How does a small protein hold on to a surface made largely of helices, where alanine, glycine and aliphatic side chains lie right beside charged and polar groups? It has to cover the greasy parts without leaving the polar ones short of partners. That is the problem posed by our target, a STAS domain-containing protein from Gammaproteobacteria.

The target sequence is: MGNSMDPVHIEHTADTTHVALEAALGIRDARALHEKLNTVLAAATAIVIDGSRIERLDAAAMQVLAGFTRAARQRGLALTWHSPSPVLQQAARVLGLEIILEMAS

We start from this 91-residue minibinder: SVEEIAKKMLEVAKKIAKAKTKKEKEKLIKEFQKLAKELAKELGVKFKPFSPSASLAQLFFYVYEIFYNAGEFTEEMEEFLKAFSEISGFN

All structures here are predicted, and every effect on binding is computed from them rather than measured. Mutations are always in the binder, and each variant is built on, and compared with, the best design so far.

We begin with Y68L in helix 3 and E78M in helix 4, and the variant is far less likely to bind, by the model. The binder's Tyr68 lay against target His34, Leu41, Gly67 and Ala71 and hydrogen-bonded to Asn38, while its Glu78 formed a salt bridge with target Arg31. Neither replacement can make those polar interactions, but with no reliable pose we cannot say which loss matters.

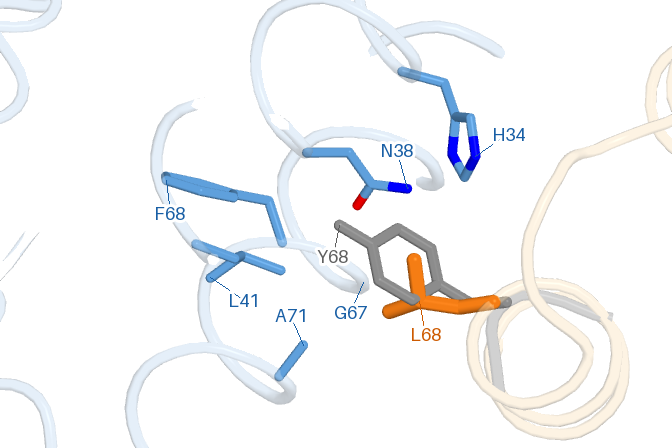
Y68L laid onto the earlier pose near target His34, Asn38 and Ala71, with the old side chain gray, the new one orange and target residues blue. The close-ups each come from a single predicted structure, whose polar contacts are dashed; a bond that most other predictions lack is treated as absent in the text.

With the loop mutations F73L and N91Y, predicted binding is greatly reduced. The binder's Phe73 covered target Ala30, Arg31 and His34, whereas its Asn91 only grazed Leu57 and Asp58. The model finds no convincing arrangement. Leucine may be a poor substitute for a flat ring, or tyrosine may be awkward at the chain's end.

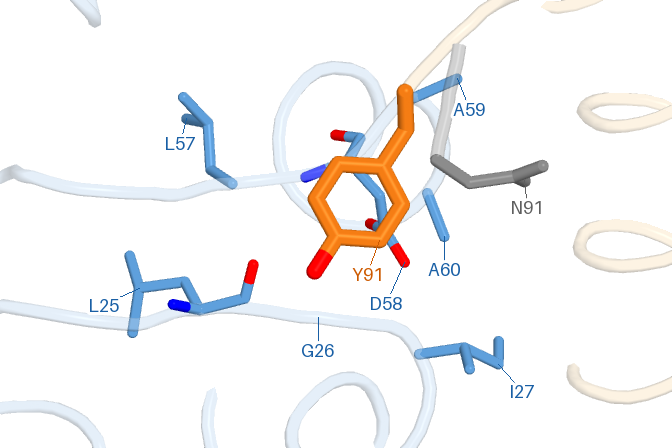
N91Y laid onto the earlier pose near target Leu57, Asp58 and Ala59.

E65Y in helix 3, together with F73D, is strongly disfavored by the calculation. The binder's Glu65 had a salt bridge to target Arg70 and a hydrogen bond to Gln74. Tyrosine gives up that charge, and aspartate removes the ring beside target His34. Either could explain why no dependable complex emerges.

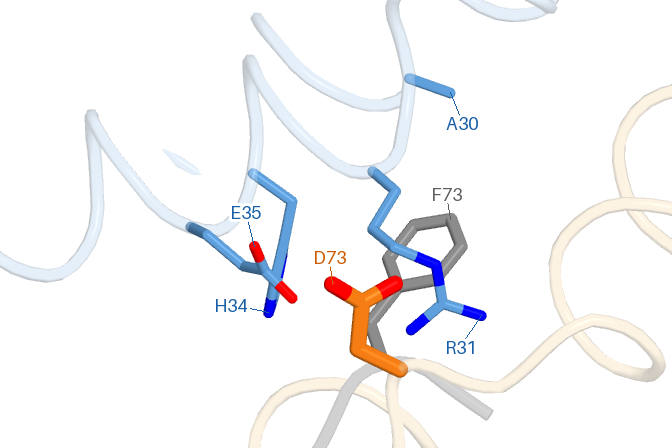
F73D laid onto the earlier pose near target Ala30, Arg31 and His34.

A57L in helix 3 and F84L in helix 4 give a poorer predicted binder. The binder's Leu57 touches target Leu95 just as alanine did. Its Leu84 keeps target Ala59 and Gln63 but loses Leu95, and its Ser85 loses a hydrogen bond to the target's Ala60 backbone. The pair seems to loosen the fit locally.

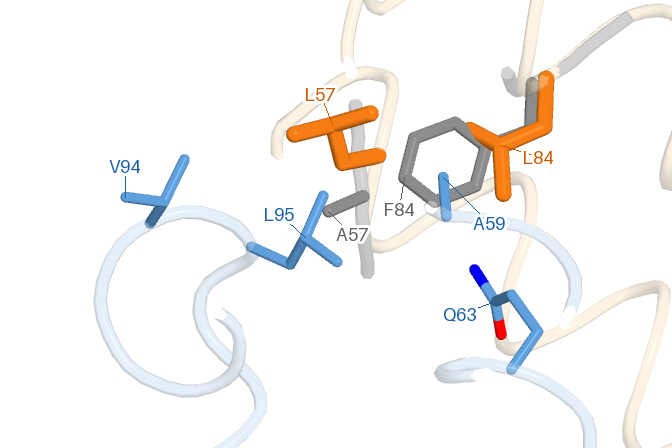
F84L and A57L beside target Ala59, Gln63 and Leu95.

Now take E79K and S85N, both in helix 4. Predicted binding is improved. Binder position 79 has no steady target contact with either side chain. At 85, serine bonded only to the target's Ala60 backbone, while asparagine also hydrogen-bonds to the Ala59 backbone and to Asp58, against which it rests. The longer amide is the likelier source of the gain, though it is not tested alone. Both mutations are carried forward.

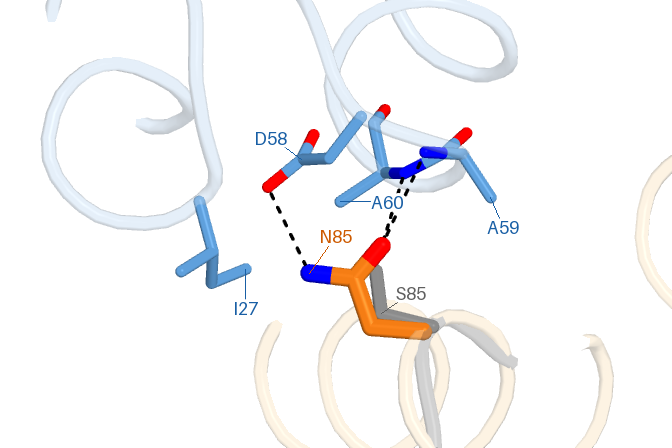
S85N beside target Asp58, Ala59 and Ala60.

Combining A57W, F61N and E65Q in helix 3 with F73I in the loop makes a much poorer predicted binder. Tryptophan adds bulk where alanine met target Leu95. Asparagine replaces a ring that lay across target Ala66, Gly67, Arg70 and Ile100. The charge facing target Arg70 and the ring by His34 go too. No trustworthy pose results, and the causes cannot be separated.

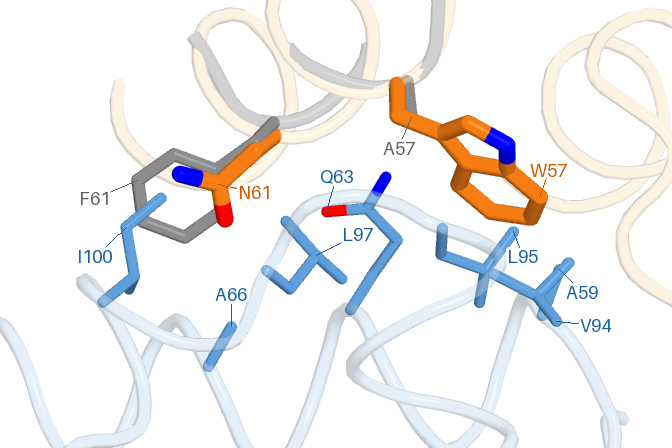
F61N and A57W laid onto the earlier pose near target Ala66, Leu95 and Ile100.

The variant with T74D in the loop and N85A in helix 4 is much less likely to bind, by the model. The binder's Thr74 only brushed target Arg31, but its Asn85 hydrogen-bonded to Asp58 and the adjoining backbone. Alanine's methyl group cannot do that, which is the plausible explanation, although the placement is too uncertain to confirm it.

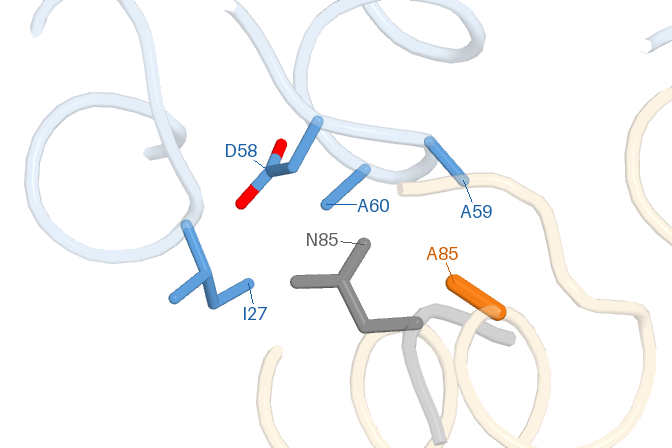
N85A laid onto the earlier pose near target Asp58, Ala59 and Ala60.

A57G in helix 3, with F90M in the terminal loop, is favored by the calculation. The binder's Met90 keeps phenylalanine's contacts with target Asp58, Ala59, Ala91, Val94 and Leu95, including the backbone hydrogen bond to Ala59. Its Gly57 gives up target Leu95, while its Gln58 and Phe61 now reach target Gly96 and Leu97, respectively. Its Tyr64 loses a hydrogen bond to target His34. Perhaps the smaller residue and the flexible one let the binder settle closer. We keep both.

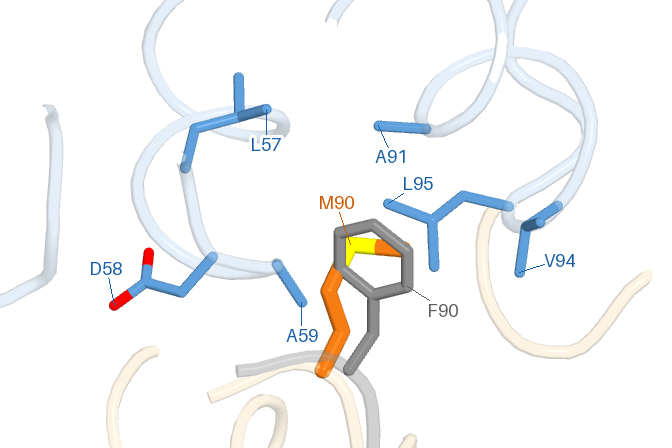
F90M beside target Ala59, Ala91, Val94 and Leu95.

Next come Q58V and Y64F in helix 3, L81V in helix 4 and N91K at the chain's end. Predicted binding is sharply reduced. The binder's Val58 touches target Ile100 but cannot keep glutamine's hydrogen bond to the Gly96 backbone, and its shorter Val81 retains target Ala60 but loses Gln63. Phe64 and Lys91 in the binder keep their predecessors' contacts, while its Met90 loses the backbone bond to target Ala59. The valines are the more obvious suspects.

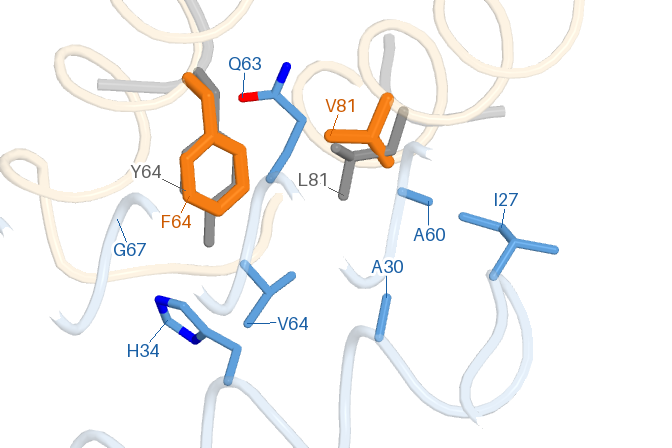
Y64F and L81V beside target Ala60, Gln63, Val64 and Gly67.

F61L and E65D, both in helix 3, are disfavored by the calculation. The binder's Asp65 still pairs with target Arg70. Its Leu61 retains target Ala66, Arg70 and Ile100 but misses Gly67 and Leu97, and hydrogen bonds from binder residues 55, 57 and 58 disappear. Despite some new contacts elsewhere, leucine appears to cover this patch less well than a ring.

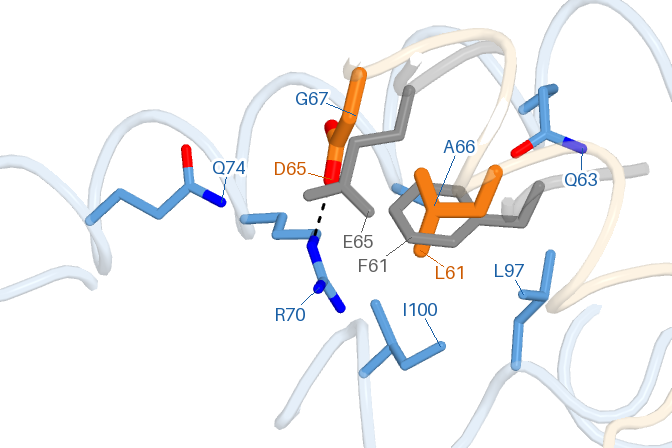
F61L and E65D beside target Ala66, Arg70, Leu97 and Ile100.

Y62E and Y68K in helix 3, with L81W and F84L in helix 4, make a better predicted binder. The binder's Glu62 forms a salt bridge with target Arg70, where tyrosine had no steady contact. Its Trp81 keeps target Ala60, extends over Ile27 and Ala30, and hydrogen-bonds to Gln63, a good use of a broad ring bearing an NH group.

There are losses too. The binder's Lys68 keeps target His34 but not Ala71 or Asn38, and several backbone hydrogen bonds go. Its Leu84 loses target Gln63 yet this time holds Leu95, so the effect of F84L seems to depend on its neighbors. All four mutations go forward.

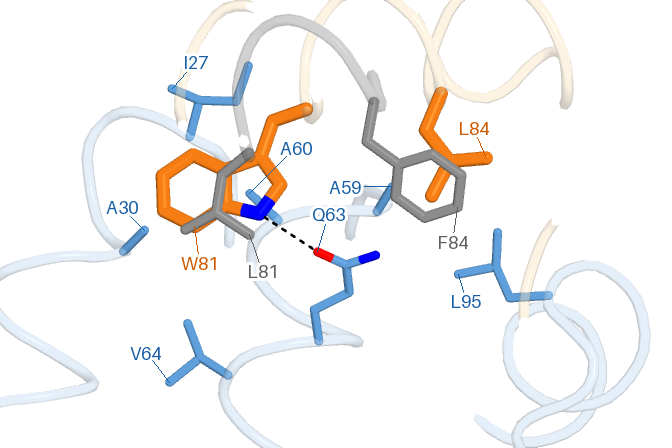
L81W and F84L beside target Ile27, Ala30, Gln63 and Leu95.

With Y64D in helix 3 and F73A in the loop, predicted binding is heavily reduced. The binder's Tyr64 rested on target Gln63 and Val64, and aspartate only skims Gln63. Its Ala73 loses the packing on target Arg31 and His34, along with the backbone bond to Arg31. Some hydrogen bonds return elsewhere, but apparently cannot make up for the missing rings.

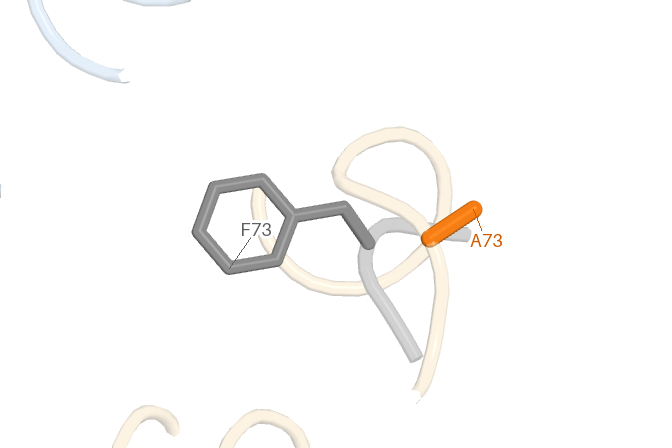
F73A, with the old binder laid onto the new pose and no target residue close enough to be drawn.

The variant carrying S55P, in a loop, and E65R, in helix 3, is less likely to bind, by the model. The binder's Pro55 loses serine's faint contact with target Leu95 and Gly96. Its Arg65 still lies against target Arg70, but a salt bridge has become a meeting of positive charges. Repulsion is the natural reading, though proline may contribute.

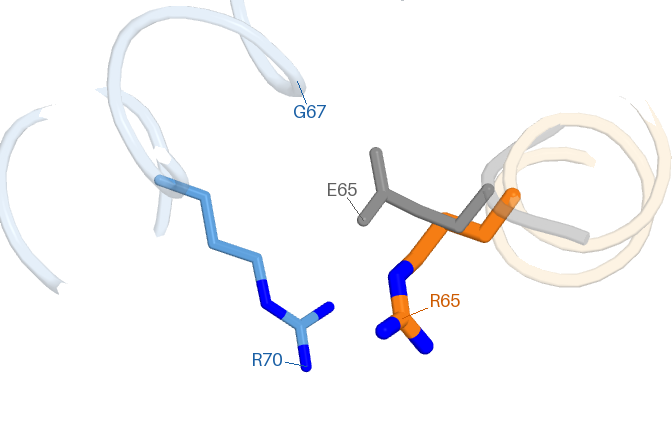
E65R beside target Gly67 and Arg70.

W81L, N85S and S88M in helix 4, plus M90F in the terminal loop, are strongly disfavored by the calculation. Three of these restore starting residues, giving up tryptophan's reach to target Ile27 and Ala30 and asparagine's bond to Asp58. The binder's Met88 adds bulk where serine hardly met target Val94 and Leu95. No credible pose is found, so crowding, or dependence on the other accumulated changes, remains a guess.

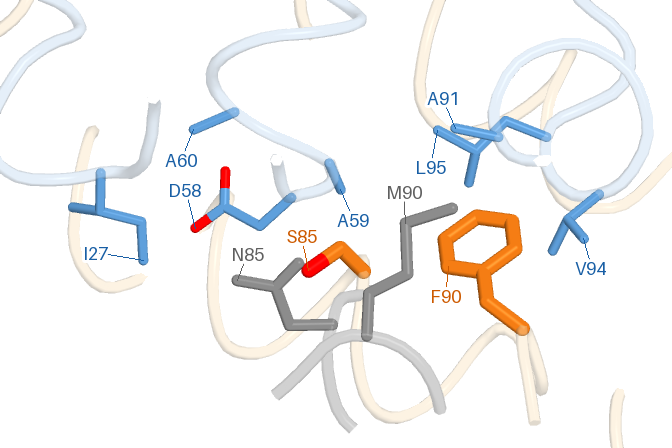
M90F and N85S laid onto the earlier pose near target Asp58, Ala59 and Leu95.

With K48L in a loop and E62N, Y64F and K68A in helix 3, predicted binding is essentially unchanged. The binder loses both the repulsion of Lys48 and the salt bridge of Glu62 at target Arg70, and these may cancel. Its Phe64 sits on target Gln63 and Val64 as tyrosine did, and its Ala68 scarcely reaches His34. The hydroxyl at 64 and the long side chain at 68 look dispensable here. The best design so far stays.

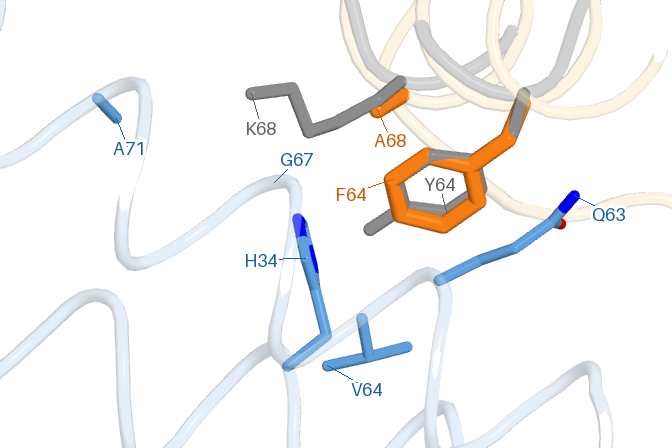
Y64F and K68A beside target His34, Gln63 and Val64.

F61D and E65Q in helix 3, with K82I and N85D in helix 4, give a far poorer predicted binder. The binder's Asp61 pairs with target Arg70 but abandons Ala66, Gly67 and Leu97, and the salt bridges from binder positions 62 and 65 vanish. Its Asp85 puts negative charge beside target Asp58, where asparagine had a hydrogen bond. New packing of its Ile82 on target Ile27 does not appear to compensate.

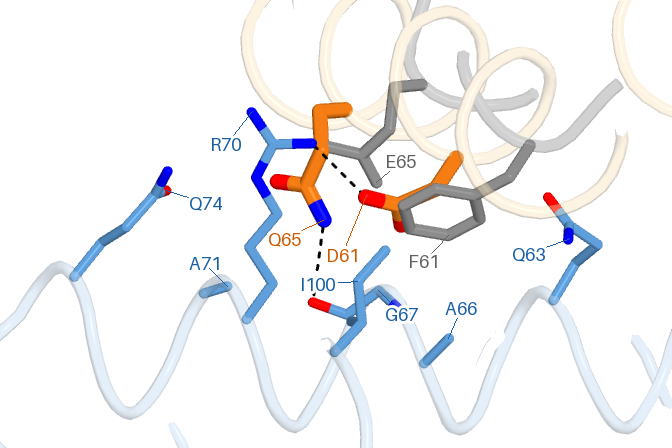
F61D and E65Q beside target Ala66, Gly67, Arg70 and Ile100.

For F61Q and E65Q in helix 3, predicted binding is reduced. The binder's Gln61 hydrogen-bonds to target Gln63 and still touches Ala66 and Ile100, but loses Gly67, Arg70 and Leu97. Its neutral Gln65 has only glancing contact with target Arg70. The new hydrogen bonds seem a poor exchange for aromatic packing and a salt bridge.

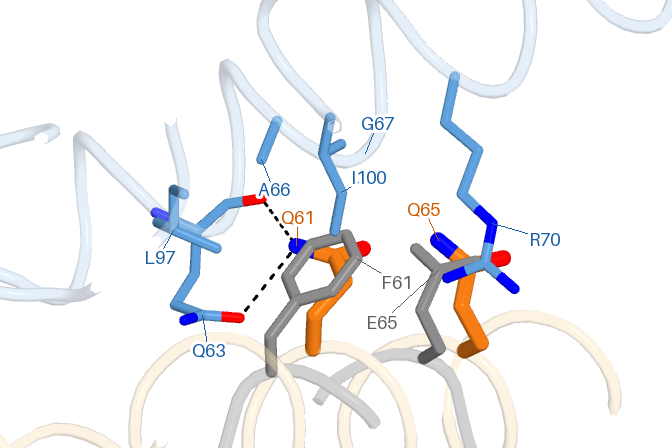
F61Q and E65Q beside target Gln63, Arg70 and Leu97.

F60E and F61K, adjacent in helix 3, leave the binder far less likely to bind, by the model, and without a believable pose. The binder's Phe60 bonded to target Gln63 through its backbone, so its ring may mainly support the binder's fold. Lysine at 61 would bring positive charge onto a largely nonpolar patch beside target Arg70.

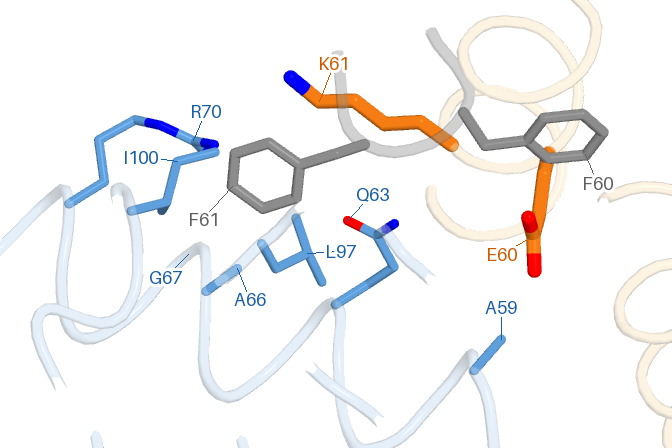
F61K and F60E laid onto the earlier pose near target Gln63, Arg70 and Ile100.

The best design overall therefore carries A57G, Y62E, Y68K, E79K, L81W, F84L, S85N and F90M. It is a far better predicted binder than the start, and the model is confident of its interface.

Its sequence is: SVEEIAKKMLEVAKKIAKAKTKKEKEKLIKEFQKLAKELAKELGVKFKPFSPSASLGQLFFEVYEIFKNAGEFTEEMEKFWKALNEISGMN

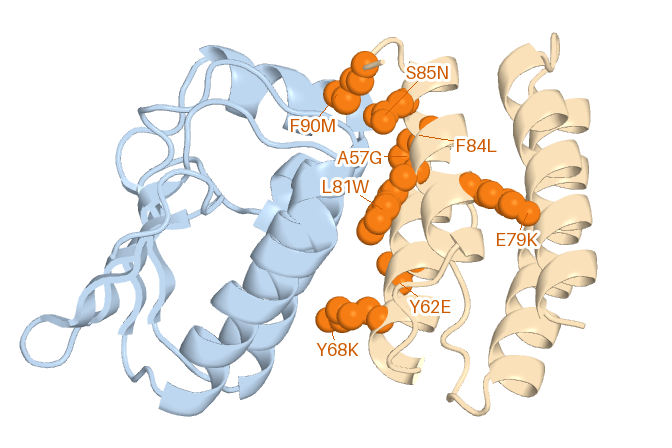
The whole final complex, with the target pale blue, the binder pale orange and side chains that differ from the start as orange spheres.

So what does this target want? Since mutations always came in groups, each preference is an inference. The predictions favor aromatic rings at binder position 61, across target Ala66, Gly67, Leu97 and Ile100; at 64, on target Gln63 and Val64; and at 73, against target Arg31 and His34. They favor tryptophan at 81, reaching target Ile27 and Ala30, and flexible nonpolar side chains at 84 and 90, around target Ala59 and Leu95, with a small residue at 57.

Among polar groups, they favor glutamate at binder position 65, facing target Arg70, asparagine at 85 for target Asp58 and the adjoining backbone, and glutamine at 58 for the target's Gly96 backbone. Binder positions 62 and 68 look more forgiving. The changes to avoid, by these predictions, are trading the interface rings for smaller or polar side chains, adding positive charge beside target Arg70, and placing negative charge beside target Asp58.